Substitutions in a minibinder against 5-formyltetrahydrofolate cyclo-ligase

The target is a bacterial 5-formyltetrahydrofolate cyclo-ligase.

Target sequence: MITKESVRTDFPDAPEGKASGKSAELVRRLDGYQEAKRIFVGPTARLQQVRINALTDGKELLVPAPGLKEGFYLLKPYEIPFKHLIYAVGYKGLVQYGRKVAAEELCRVPVGLLLTDCLAVDPAGYFVGEGKGFFDLAVAILAELHGLAPEAEAYALGEQAQIIAQEIECGIWDIRLNGFITAEGIALHNSGGHAGQRILWDLLPPKRIRKITPLWKLSMQIKDALGVAVVD

Starting binder sequence: SEEFEREAREAIRALEEDLDVEPARRFLLREAPGPDVEWSEAWLRLEELLVYNLPPEDDPEEIRKQAKEIIELLREIIEEDRRR

The predicted pose of the binder on its target:
Amino acid sequence: MITKESVRTDFPDAPEGKASGKSAELVRRLDGYQEAKRIFVGPTARLQQVRINALTDGKELLVPAPGLKEGFYLLKPYEIPFKHLIYAVGYKGLVQYGRKVAAEELCRVPVGLLLTDCLAVDPAGYFVGEGKGFFDLAVAILAELHGLAPEAEAYALGEQAQIIAQEIECGIWDIRLNGFITAEGIALHNSGGHAGQRILWDLLPPKRIRKITPLWKLSMQIKDALGVAVVD
Amino acid sequence: SEEFEREAREAIRALEEDLDVEPARRFLLREAPGPDVEWSEAWLRLEELLVYNLPPEDDPEEIRKQAKEIIELLREIIEEDRRR
Repeated sequence: MITKESVRTDFPDAPEGKASGKSAELVRRLDGYQEAKRIFVGPTARLQQVRINALTDGKELLVPAPGLKEGFYLLKPYEIPFKHLIYAVGYKGLVQYGRKVAAEELCRVPVGLLLTDCLAVDPAGYFVGEGKGFFDLAVAILAELHGLAPEAEAYALGEQAQIIAQEIECGIWDIRLNGFITAEGIALHNSGGHAGQRILWDLLPPKRIRKITPLWKLSMQIKDALGVAVVD
Repeated sequence: SEEFEREAREAIRALEEDLDVEPARRFLLREAPGPDVEWSEAWLRLEELLVYNLPPEDDPEEIRKQAKEIIELLREIIEEDRRR
């Protein structure tokens, strides 16, 4: 087994560039994609075509803010001129054309599919993402806010070289990808949704909780309900 | 412009003094090219570091390394603006 820290050392950067159009097309063919009204897609350049396709296909697009600081931005389909879609799914355009989603609003339309990227993925579907688990944290926040459909699956897009032979050392709350999508096809075929994910409060530094709006709000709700502070 | 360079230098100062990326993110949102202009490599890399490829919050060496690269990109962007 190999630790996530060792994977980040050995694989410090994802492959350069945007995912191929073939990879983005394979996402559109997933049953979960076809059924979902809202999908979560990571903010990176690799996933740009997935974000564009979601809007052209009539999906509501949920994109994380940098570092999850403000939580999540929502873009609605059919409200953006087609010629501006590339811009709208980038950070500046996302802030201009989208809106920040309040925590209490996320349960109204649950996310039916989650798309991310990674540095590496193991044979079982465990992975290492950039930024030391921002995707895992985003999924946990959505799950705790009741913003995930029960069967919402998680896929990463990437290249075959990112599939490593070593098993990644993971805890019981670490996300196992349902599949890994490359230009050549979908590798890994794991079943099960992620709506049961939990925020591991004991592993989160208090400064991180204060910086991330949805975490801070959840921590205050726990304090109000139980009378025990999560953060001083 | 004078305002463009002032905002970029404020972003540089915040990184140099406090390792604070927020002024650089505001600069990106205010001054990055609009939808009808092709972004230079410096703008694309700046966006990547400020939005996508964030350092671990508990890794001060990586935070300082990234801040240094962002500062260099901001200086390059000032030079690009002067040439326009």

Every structure and every effect on binding described here is a computed prediction, not a measurement.

The first variant is G34→I. Binder G34 lies in a loop and only grazes the target's Y87. The substitution is predicted to diminish binding sharply, and no reliable complex emerges. Glycine allows backbone angles that a branched residue cannot easily adopt, so isoleucine may distort the loop.

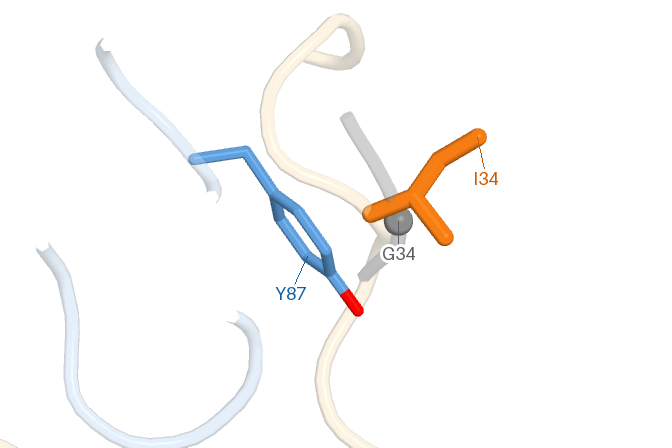
G34→I is overlaid on the earlier pose near target Y87, with the old residue in gray, the new side chain in orange and the target in blue. The close-ups each come from a single predicted structure, whose polar contacts are dashed; the discussion ignores those that don't recur across predictions.

V51→M/P56→D alters the binder's third helix, where V51 rests against target P66 and Y91, and P56 against target K132. Predicted affinity falls steeply. The binder has no dependable placement, so the cause is uncertain: methionine may be too long for the space valine fills, or aspartate may be a poor replacement for a nonpolar contact.

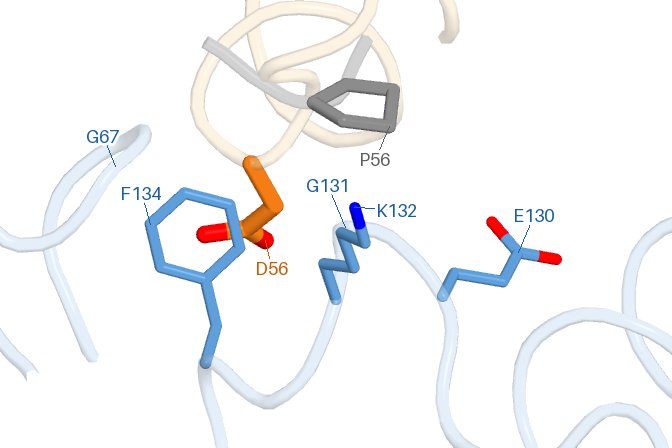
P56→D is overlaid on the earlier pose near target E130, G131, K132 and F134.

E22→D/L28→D changes the second helix. Binder E22 forms a salt bridge with target K69, and L28 lies against target Y91. The calculation strongly disfavors the pair and finds no convincing binding mode. Aspartate has a shorter reach than glutamate, lacks leucine's nonpolar surface and forms helices poorly, so either substitution could be responsible.

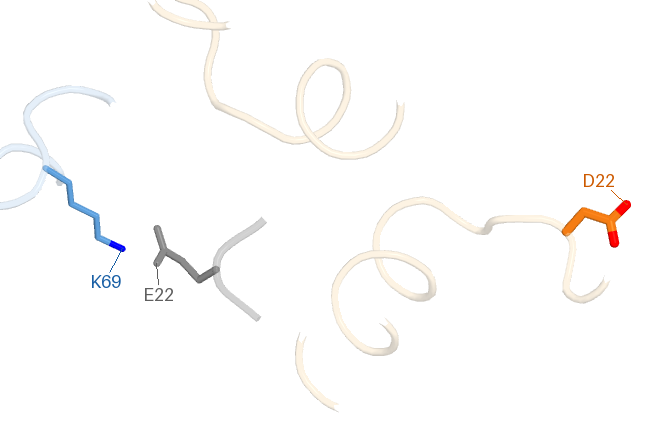
E22→D is overlaid on the earlier pose beside target K69.

R26→E/P55→Q replaces residues in the second and third helices, neither in steady contact with the target. This variant is predicted to bind more tightly and becomes the current lead. E26 makes no steady contact either, and Q55 just brushes target G131 and R208, but the binder repositions. Its R25 now meets target Y91, its W39 meets Y87, and its D36 hydrogen-bonds to H84. Meanwhile, binder L54, P56 and E57 lose their contacts with target F134, K132 and K211, respectively. The benefit seems indirect, perhaps because removing a proline lets the helix settle differently, though the charge reversal could also contribute.

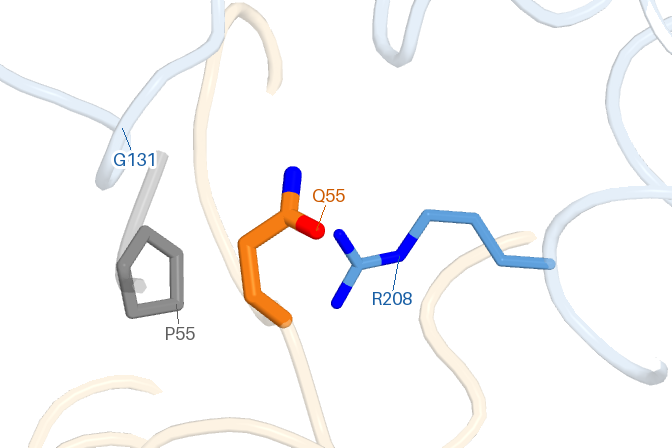
P55→Q is shown near target G131 and R208, with the old binder overlaid on the new pose.

P35→M/Y52→F is made on this lead. Binder P35 sits against target H84 and Y87, while Y52 touches target P43, T44, E130, G131 and F134. The pair is expected to reduce affinity greatly and yields no trustworthy pose. Losing proline may loosen the loop, and phenylalanine lacks the hydroxyl that could suit tyrosine's partly polar surroundings.

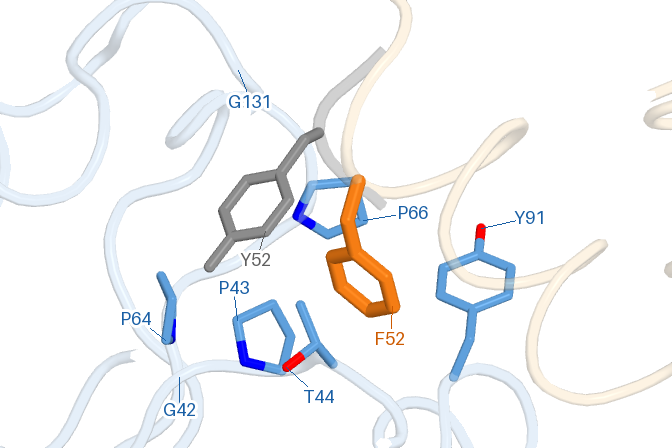
Y52→F is shown among target residues including P43, T44, P66, Y91 and G131.

G34→R returns to the binder's loop glycine, still in marginal contact with target Y87. The variant is predicted to bind far more weakly than the current lead, with no settled placement. Since both a branched nonpolar residue and a flexible charged one fare badly, the loop probably needs glycine's small size or backbone freedom.

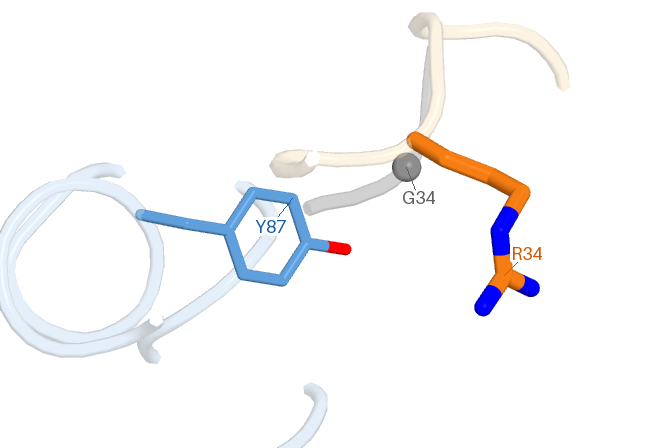
G34→R is overlaid on the earlier pose beside target Y87.

In L50→V/E57→N, the binder's leucine starts against target Y91, and its glutamate in a salt bridge with target R208. Predicted affinity drops markedly. V50 has no steady contact, and N57 merely skims target K211. In the shifted pose, binder E48 and Y52 find target T44 and P66, but binder R25 and L28 leave Y91, and E22 loses its bridge to K69. Shortening the leucine and removing the charge plausibly weaken separate anchors.

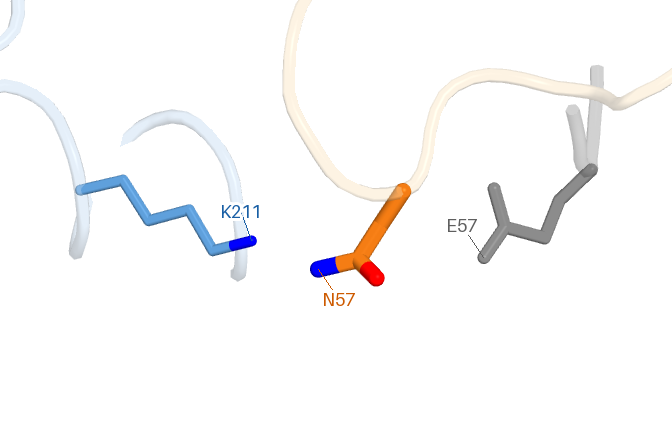
E57→N is shown near target K211, with the old binder overlaid on the new pose.

R30→K exchanges one positive residue for another in the binder's second helix, where R30 only lightly touches target K92. The substitution is favored by the calculation, and the current lead now carries it along with E26 and Q55. K30 is just as peripheral. Elsewhere, binder D58 gains a backbone hydrogen bond with target K132, while binder D59 loses its salt bridge to that lysine. These contacts do not readily explain the gain.

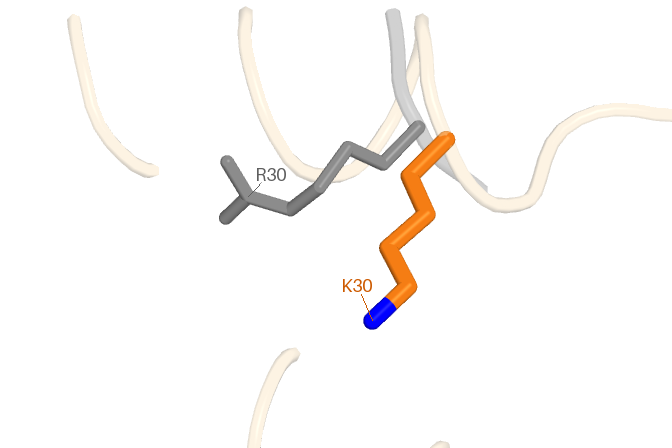
R30→K is shown with no target residue close enough to be drawn.

L29→D replaces a binder leucine that nestles against target Y91, K92 and V95 and makes a backbone hydrogen bond to K92. It is predicted to diminish binding severely. D29 keeps the hydrogen bond but loses the packing, and the binder moves. Its R25 leaves target P66 and Y91, and its A32 loses a hydrogen bond to K92. Binder E48 gains contacts with target T44 and A45 but approaches the like-charged E130. The patch evidently needs nonpolar surface, and a negative charge near K92 is no substitute.

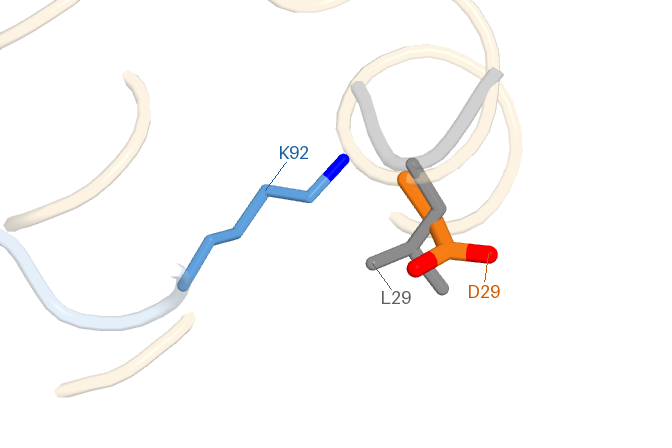
L29→D is shown beside target K92, with the old binder overlaid on the new pose.

E22→Y/R25→V also concerns the second helix. Binder E22 by now scarcely reaches target K69, whereas R25 lies along target P66 and Y91. This variant is expected to reduce affinity substantially. Y22 does pack against K69, but V25 only grazes P66. Binder L29 loses its hydrogen bond to target K92, and binder W39 and E47 lose their packing on target Y87 and G90. Valine is probably too short to cover the surface that arginine spans, although the tyrosine may share responsibility.

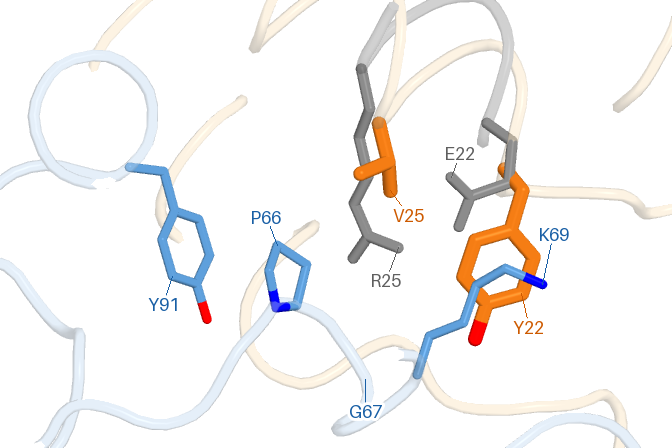
E22→Y/R25→V is shown with target P66, G67, K69 and Y91.

L29→K/E57→D pairs the binder leucine on target Y91, K92 and V95 with a glutamate that now lightly contacts target R208 and K211. The calculation heavily disfavors it, leaving the pose unresolved. Lysine would put a positive charge beside K92, and the result fits a need for nonpolar packing at binder position 29. The shorter acid at 57 may also matter.

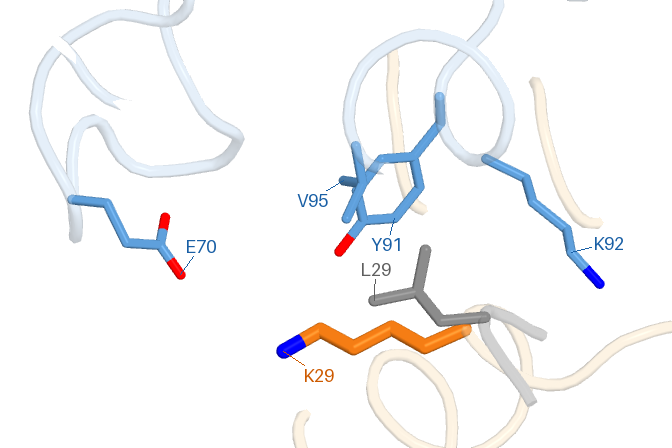
L29→K is overlaid on the earlier pose near target E70, Y91, K92 and V95.

P35→K/D36→N changes neighbors in the binder's loop: P35 contacts target H84 and Y87, and D36 hydrogen-bonds to H84. Predicted affinity falls a long way, and no credible complex forms. Lysine lacks proline's rigid ring, while asparagine, being neutral, may be a weaker partner for the histidine.

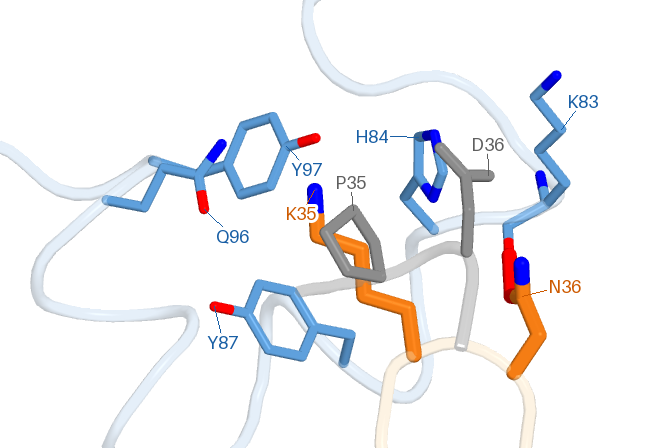
P35→K/D36→N is shown with target K83, H84, Y87, Q96 and Y97.

A32→P/L50→R affects binder A32, whose backbone hydrogen-bonds to target K92, and binder L50, which leans on target Y91. The variant is predicted to bind much more weakly and cannot be placed with confidence. Proline may bend the backbone away from K92, and arginine may force a charge into a nonpolar contact.

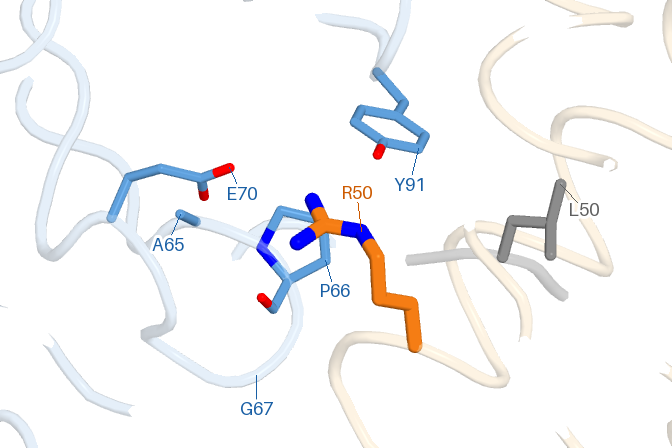
L50→R is overlaid on the earlier pose near target P66, G67, E70 and Y91.

A32→Y/P35→W puts aromatic residues where the binder's alanine hydrogen-bonds to target K92 and its proline meets target H84 and Y87. The pair is expected to reduce affinity drastically, with no reliable pose to inspect. The large rings may crowd the loop. Every replacement of P35 fares badly, but each has a companion substitution, so its importance remains an inference.

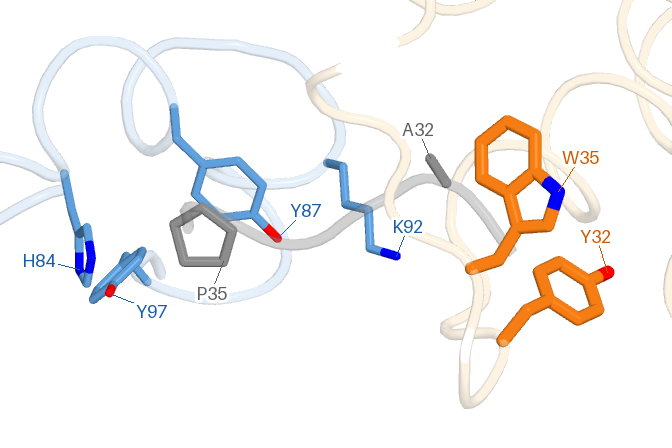
A32→Y/P35→W is overlaid on the earlier pose near target H84, Y87, K92 and Y97.

N53→V/P56→F alters the third helix, where binder N53 touches target G67 and F134, and P56 has no steady partner in the current lead. The pair is predicted to boost binding and is carried forward. V53 has no lasting contact, while F56 settles against target G131. The pose shifts: binder R25 hydrogen-bonds to target Y91, and binder V51 and Y52 pack on target P66 and P15. Binder R25 leaves P66, and D58 gives up its bonds to target K132 and R208. Glycine leaves backbone exposed for a flat ring to cover, which may explain the gain, but the two substitutions cannot be separated.

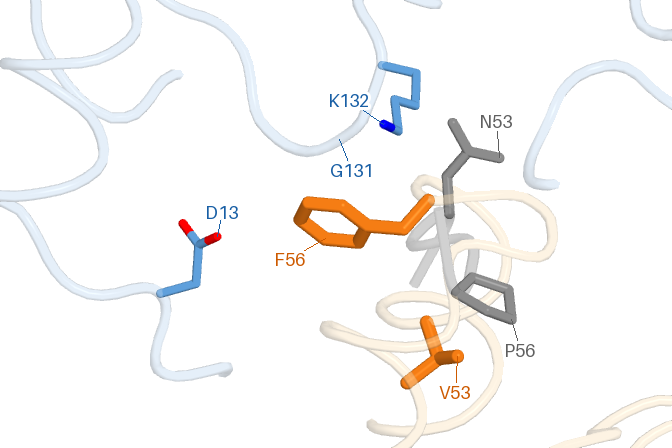
N53→V/P56→F is shown near target D13, G131 and K132, with the old binder overlaid on the new pose.

The best design overall carries R26→E/R30→K/N53→V/P55→Q/P56→F. Its interface is confidently modelled, and it is predicted to bind far more tightly than the starting binder.

Final binder sequence: SEEFEREAREAIRALEEDLDVEPAREFLLKEAPGPDVEWSEAWLRLEELLVYVLQFEDDPEEIRKQAKEIIELLREIIEEDRRR

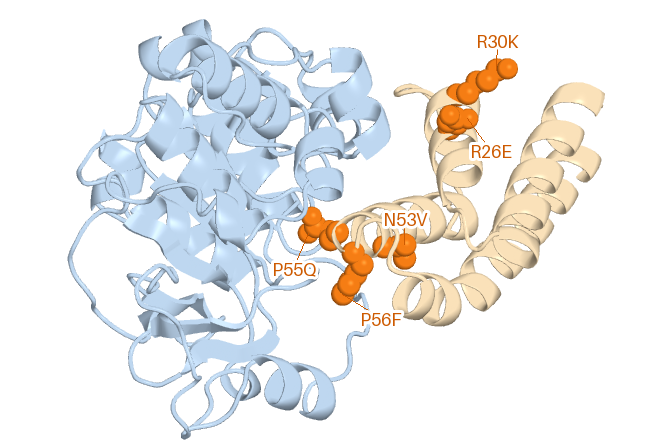
The final complex shows the target in pale blue, the binder in pale orange and the substituted side chains as orange spheres.

The predictions favor a binder that covers the target's Y91 and nearby P66 and K92 with nonpolar surface, supplied by binder L29, V51 and L54 and the long side chain of R25. Binder E47 adds hydrogen bonds to the target backbone there. Along target H84, Y87 and K92, they favor keeping the binder's loop intact, with small A32, glycine at 34, compact P35, hydrogen-bonding D36 and aromatic W39.

Around target E130 to F134, the favored binder has aromatic Y52 and F56, with Q55 pairing backbone to backbone with K132. Its acidic E57, D58 and D59 meet target R208, K211 and K132, respectively, though these pairings vary with the pose. The predictions argue most directly against replacing binder G34 with a large residue or placing a charge at 29. Paired substitutions also caution against shortening R25 or E57 and against replacing A32, P35 or L50.